Substitutions in a minibinder against a GatB/YqeY domain-containing protein

The target was a GatB/YqeY domain-containing protein from Actinomycetota.

Target sequence: MGIREELAAELKDALRAGDRARKDVIRQIETEVSTTRSEPGFSGEVDDALYQKVIASYVKKMDKSRQEYLEMGERGAAMAEKLAFEIEYLSRWLPKKLGEDETRALVRETIAELGVAGDPKAAGRVTGTLMKSRGGDLDGSLVSRIVAEELGAG

Starting binder sequence: MESELEKKMREAARKIIEKYGPIPLDDDAYSDGGRVTFIEFFGNELYDMGISPETVREIRRNPELSLLFVRIYNEEVEKRLKELAKQ

Computed backbone of the complex, before any changes:
């Protein structure tokens, strides 16, 4: 079942349940897809890749906005919480970012492939190699931290 | 007598209802945006039916057409609900 079909099933359920939070975020995603399709000269396929691109872009924007609301303290707390829900809910349709354990395993594999165990000066090479091959699955900040740990922890 | 556009709106409404169920648009569970957000909700269904991008944009930007579409949709919801009540 593709992302579009899953979103439709989620929207149907949210409408029946009166779940305003899910309804609103699904509406935002479908609106952005519809806007893309309405652009003059659009000829792309309406597929999982398009949906993932739209969802990824939305999540990135909302995470930035969430951080701005958190900086407002109590005044922004309700909005930050709303955006946190949207980000978490939509993450199910993004390529999973690998957690710390999985990221560490990939970093170790890359260090072994490059033959650079114990060499802190190889951090950029390890990170660059890994992000080139698997960057879509990985949190860049987490990768950088783990690379430094694995190369420096000796 | 319905225009060509109104006929397409009614056909779209029926397909949306078949897919999602006969849920009234004015229910607070939908959004604060109310009637003008209908196209945003279901714009992709309109495209799947072959309604041109120019036509979708026209409906979205024209309050009279947006309101008309909402009214047509709610008419079809009511018809469907009456059908289900007879079962």

Every structure and binding outcome described here was predicted by computation, and none was measured.

Variant 1. The modeled complex suggested that F41->M/F42->Y/Y47->L tightened binding relative to the starting design. The starting binder could not be placed on the target with confidence, whereas this one settled against it with its second helix, which held all three substitutions. Binder M41 lay against target L11, K23 and R27, and binder L47 against target S34 and R37, while binder Y42 only grazed target L11 and L15. Long lysine and arginine side chains offer nonpolar stems as well as charged tips, which may explain how methionine and leucine suited such a polar surface. This variant alone could not apportion the credit, and all three substitutions were carried forward.

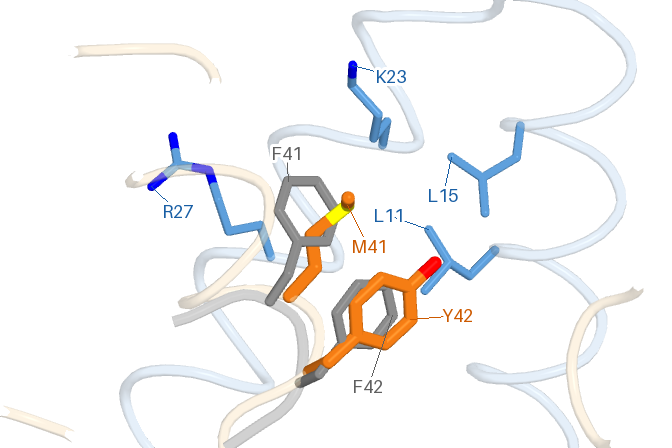
Binder F41->M/F42->Y near target L11, L15, K23 and R27, with old side chains in gray, new ones in orange and target residues in blue. Each close-up shows one of several predicted models, with close polar atoms joined by dashes; the description keeps to bonds found in a majority of the models.

Variant 2. Predicted affinity for K19->S/D28->T/E40->V went down against the best design so far, and the binder no longer had a reliable placement. Binder K19, in the first helix, had sat near the like-charged target R4, and loop residue D28 had only brushed target R20. Binder E40, in the second helix, had both leaned on target R27 and formed a salt bridge with it. Valine is short and uncharged, so losing that pairing was a plausible cause, although the three changes were not separated. None was kept.

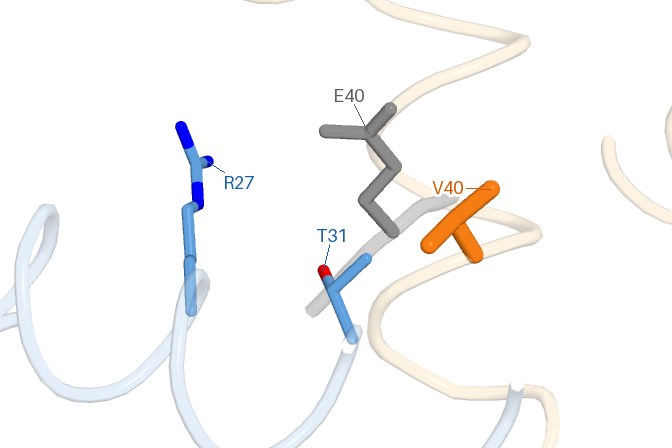
Binder E40->V beside target R27 and T31.

Variant 3. Taken on its own, L47->Y appeared to disfavor binding in the model. This restored the starting residue, and with it the uncertainty about where the binder sat. Binder L47 had fitted against target S34 and R37, where a longer, rigid aromatic ring may have been hard to accommodate. The reversal indicated that leucine had contributed to the gain in variant 1, and L47 stayed.

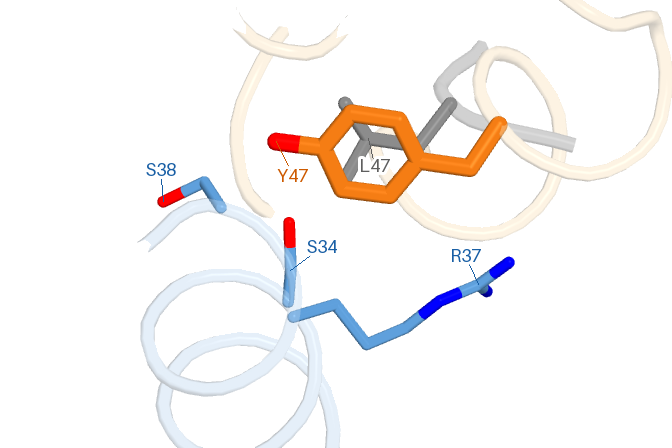
Binder L47->Y beside target S34, R37 and S38.

Variant 4. The modeled complex suggested that T37->K/N44->D/L47->R greatly loosened binding, and no dependable arrangement emerged. All three positions lay in the binder's second helix. T37 had rested on target R27 and L47 on target S34 and R37, so both new positive charges were placed where arginines could repel them. Binder N44 had touched target S34 and hydrogen-bonded to target E30, including its backbone, and to target R37. Aspartate lacks the amide donor of asparagine and would also bring a negative charge toward E30. Any of these could have done the damage, and all were discarded.

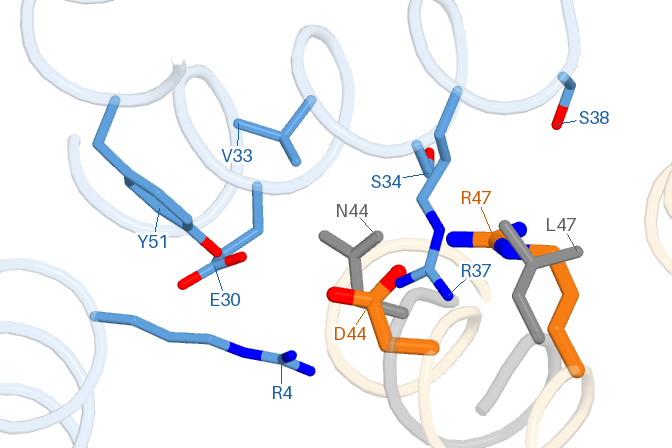
Binder N44->D/L47->R, laid onto the earlier design's pose, with target R4, E30, V33, S34, R37, S38 and Y51.

Variant 5. Predicted affinity fell with E45->D. Binder E45, in the second helix, had formed a salt bridge with target R4, but aspartate, with the same charge on a chain one carbon shorter, scarcely reached it. Nearby, binder N44 gained hydrogen bonds to target R4 and Y51 and lost its bond to the backbone of target E30, and binder K19 was no longer close to R4. The shorter reach probably cost more than these adjustments returned, and E45 was retained.

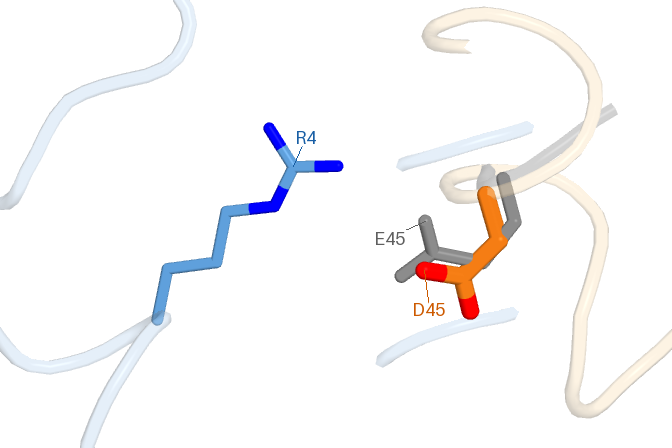
Binder E45->D beside target R4.

Variant 6. By itself, Y42->H appeared to favor binding in the prediction. Binder Y42 had made only glancing contact with target L11 and L15, and histidine made no lasting contact at all. The binder shifted, bringing its K19 against target A8, its D28 into a salt bridge with target R20, and the backbone of its A29 into a hydrogen bond with target R27. In exchange, binder Y20, I23 and T37 left target K12, L15 and R27, respectively. This mixed trade did not clearly explain the gain. H42 was carried forward.

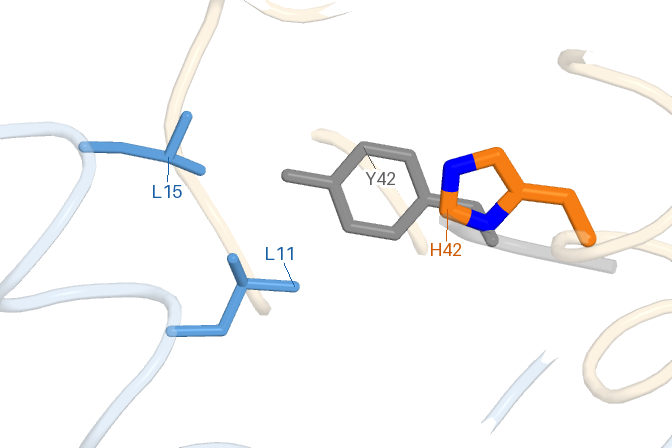
Binder Y42->H near target L11 and L15.

Variant 7. Modeling suggested that R57->Y loosened binding substantially compared with the best design so far. Binder R57, in the third helix, had hydrogen-bonded to the backbone of target S38 and lain against target S38 and P40. Tyrosine held no consistent contact, perhaps because a stiff ring could not follow the path of the flexible arginine. The binder moved again, giving up the new contacts of K19, D28 and A29, while its I23 returned to target L15 and its T37 and E40 engaged target R27. R57 appeared to support the arrangement of that stage, and it was kept.

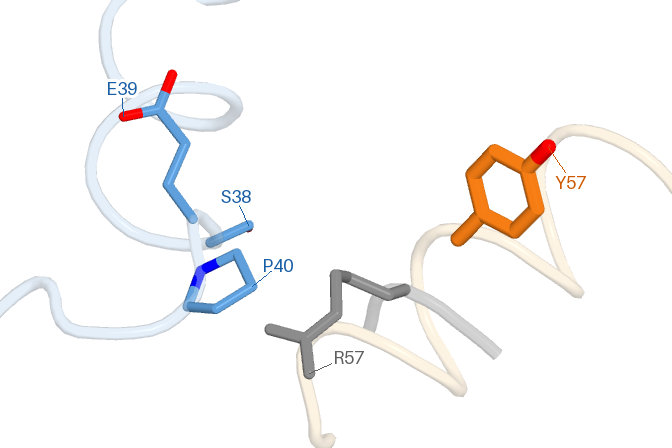
Binder R57->Y near target S38, E39 and P40.

Variant 8. Predicted affinity went up with T37->E. Binder T37 had by then no persistent contact, whereas glutamate formed salt bridges with target R20 and R27 and lay along R27. Its length and negative charge seemed well matched to these arginines, enough to outweigh the nearness of the like-charged target D24. The binder shifted, so that its Y20 met target K12, its I23 met target L15 and its E40 leaned on target R27, while the contacts that K19, D28 and A29 had gained in variant 6 disappeared. E37 was carried forward.

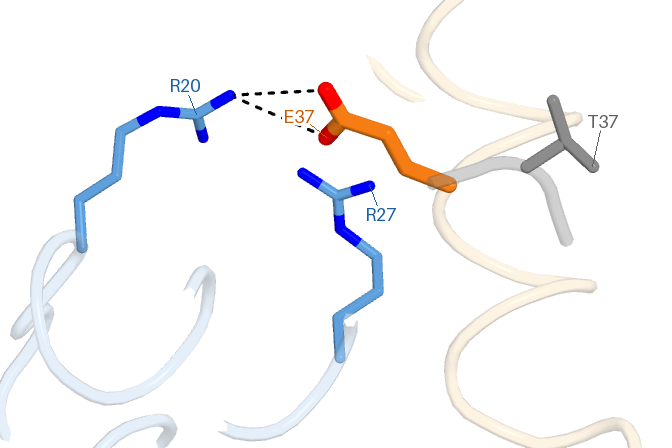
Binder T37->E beside target R20 and R27.

Variant 9. Tried alone on this newer background, E45->D appeared to be roughly binding-neutral in the model. Binder E45 was now only skimming target R4, and aspartate did the same. Unlike in variant 5, there was no salt bridge to lose, which probably explained why one substitution had different outcomes in different backgrounds. The best design so far kept E45.

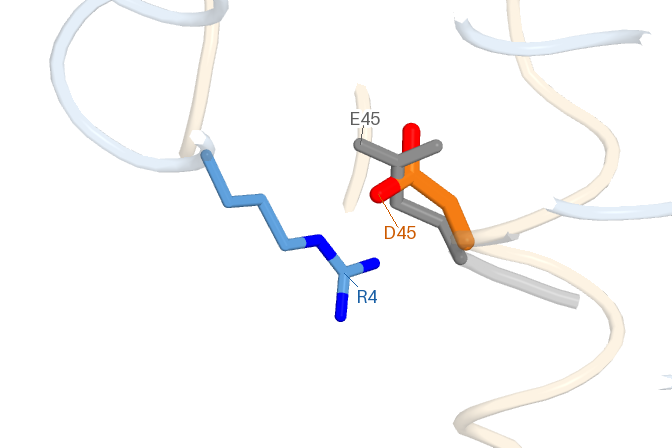
Binder E45->D with target R4.

Variant 10. The modeled complex suggested that L47->Y, repeated on the newer background, sharply loosened binding. Binder L47 had still been nestled against target S34 and R37, and with tyrosine the binder again lacked a trustworthy placement. The gains made elsewhere did not compensate, strengthening the inference that this spot suited a compact aliphatic side chain better than a large aromatic one. L47 remained.

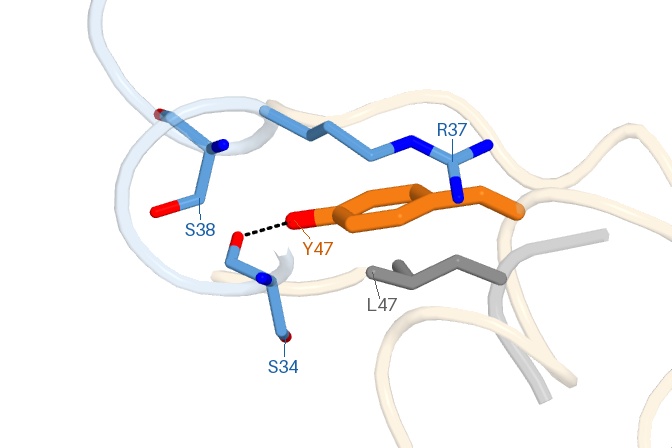
Binder L47->Y with target S34, R37 and S38.

Variant 11. Predicted affinity stayed about the same with D26->E. The position lay in the binder loop between the first and second helices, and neither residue made sustained contact with the target. Lengthening an acidic side chain seemed to offer little when it engaged no partner, even against a target rich in basic residues. D26 was left in place.

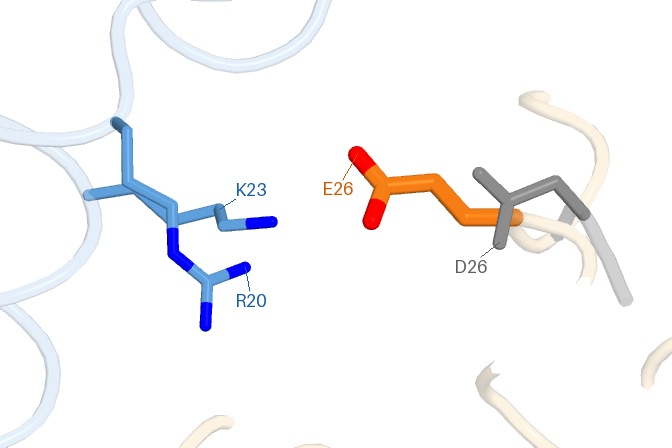
Binder D26->E near target R20 and K23.

Variant 12. As a single substitution, K19->M was predicted to favor binding. Binder K19 had held its positive charge near target R4, whereas methionine, similarly long and flexible but neutral, lay against that arginine. A likely repulsion had thus become a packing contact, although binder K15 now came close to R4. Binder M41 exchanged target K23 for I26, the backbone of binder E40 gained a hydrogen bond to target T31, and binder E37 was no longer near target D24. M19 was carried forward.

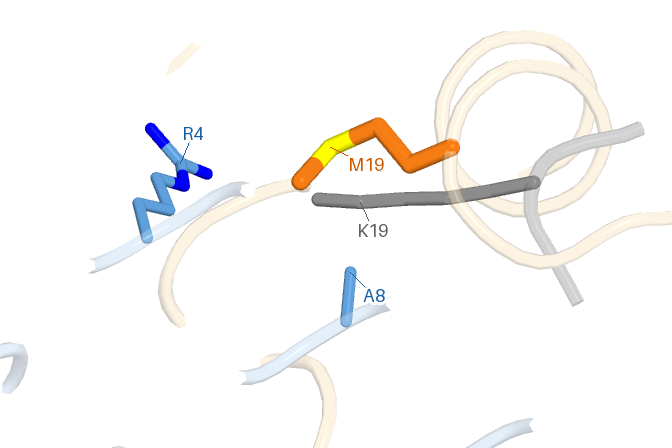
Binder K19->M beside target R4 and A8.

Variant 13. The computed result suggested that D48->A severely loosened binding, leaving the binder without a well-defined position. Binder D48, in the second helix, had formed salt bridges with both target R4 and R37, linking arginines far apart in the target's sequence. Alanine has neither the charge nor the reach to do so. Since nothing else was changed, the carboxylate appeared to be a main anchor, and D48 stayed.

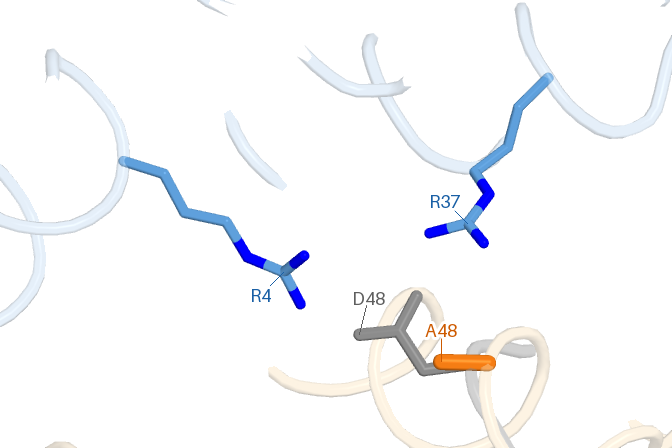
Binder D48->A, laid onto the earlier design's pose, with target R4 and R37.

Variant 14. Predicted affinity dropped steeply for M19->K/E37->R/E40->K. Binder K19 again put a like charge beside target R4. The arginine at binder position 37 had no stable contact, where glutamate had paired with target R20 and R27. Binder K40 lost the salt bridge to target R27, touching target T31 instead and bonding through its backbone to target S34. As the binder shifted, its M41 left target L11 and I26, while its R57 reached target S38 and P40. Each substitution added positive charge opposite arginines, a likely reason for the decline, though their shares could not be separated. None was adopted.

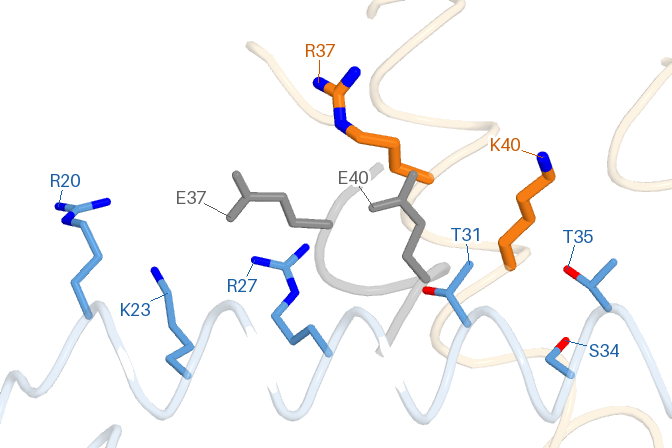
Binder E37->R/E40->K with target R20, K23, R27, T31, S34 and T35.

Variant 15. On its own, G21->L appeared to disfavor binding strongly in the model. Binder G21, in the loop just after the first helix, had no regular target contact, and leucine made a backbone hydrogen bond to target K12. The binder shifted, however, and its M19 lost target R4, its Y20 moved from target A8 to L15, and its E37 lost the salt bridge to target R20. New hydrogen bonds from binder E40 and R57 to target S34 and S38 did not make up for this. Glycine permits backbone angles that leucine resists, so it may have been shaping the loop, and it was retained.

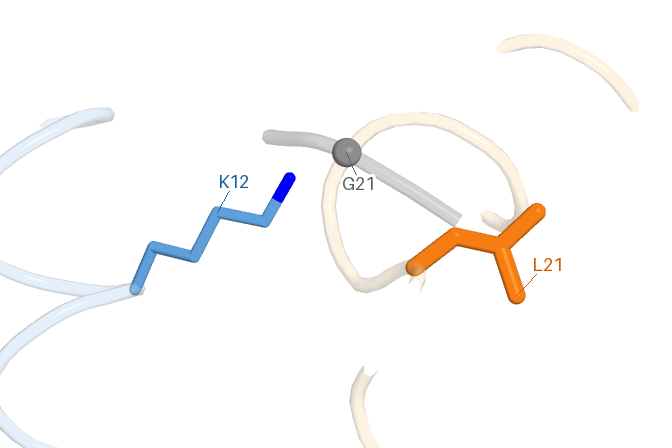
Binder G21->L beside target K12.

Variant 16. The modeled complex suggested that E37->I loosened binding by a wide margin. Isoleucine could not replace the salt bridges to target R20 and R27 and made only marginal contact with R27. Binder E40 also lost its packing and salt bridge with R27, and binder M41 lost target I26. Together with the earlier threonine, this implied that a short, branched, neutral side chain served poorly here, and that glutamate helped seat its neighbors. E37 was kept.

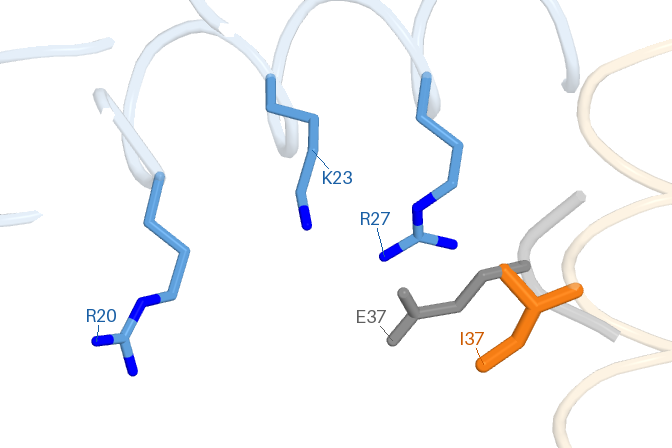
Binder E37->I near target R20, K23 and R27.

Variant 17. Predicted affinity went far down with M19->H. Methionine had lain against target R4, whereas histidine only brushed target R4 and A8. Binder K15 moved away from R4, but binder E37 lost its salt bridge to target R20. Histidine is mostly uncharged, so removing the lysine's charge did not seem sufficient at this position, and a flexible nonpolar chain probably mattered too. M19 stayed.

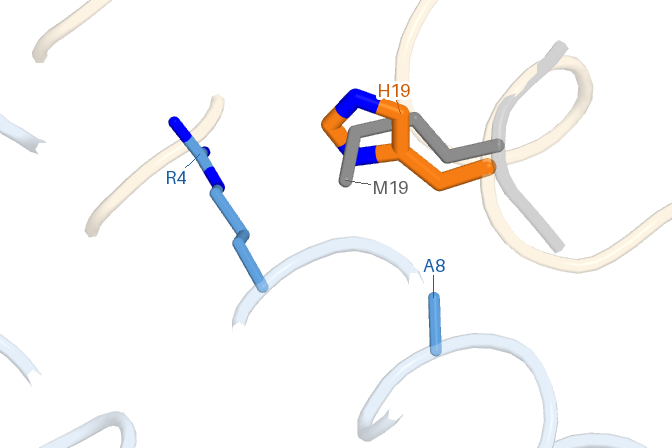
Binder M19->H beside target R4 and A8.

The best design overall was variant 12, which differed from the start by K19->M/T37->E/F41->M/F42->H/Y47->L. Its predicted binding was far better than that of the starting design, and its interface was modeled with confidence.

Final binder sequence: MESELEKKMREAARKIIEMYGPIPLDDDAYSDGGRVEFIEMHGNELLDMGISPETVREIRRNPELSLLFVRIYNEEVEKRLKELAKQ

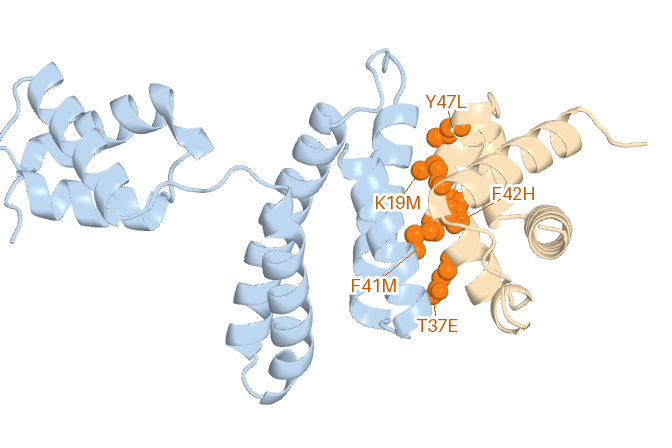
The whole final complex, with the target in pale blue, the binder in pale orange and the side chains that differ from the start as orange spheres.

The predictions favored a binder whose second helix presented acidic side chains to the arginines on the target's helices. Binder E37 paired with target R20 and R27, and binder D48 with target R4 and R37, and replacing either alone was very costly in the models. Binder E40 added a salt bridge to R27, though it was never changed in isolation. Binder E45 paired with R4 in the final complex, and the length of glutamate seemed to matter when that bridge was present. Binder N44 hydrogen-bonded to target E30, S34 and R37, a role suited to a neutral amide, but it too was changed only alongside others.

Around these polar contacts, the predictions favored aliphatic side chains: methionine at binder position 19 against target R4, and leucine at 47 against target S34 and R37. Binder M41 covered target L11, I26 and R27, although its own contribution was not isolated. Binder Y20 on target A8 and L11, I23 on target K12 and L15, and P53 on target S38 completed the packing and were never varied. Glycine at 21 and histidine at 42 were preferred to the alternatives compared with them, despite having no lasting target contact.

The models argued against positive charge facing the target's arginines, tyrosine at binder position 47, histidine at 19, leucine at 21, and loss of the acid at 37 or 48. Tyrosine at 57 also fared badly, though in an earlier arrangement of the complex. Binder K15 remained close to the like-charged target R4, and whether a neutral or acidic residue there would improve predicted binding was left untested.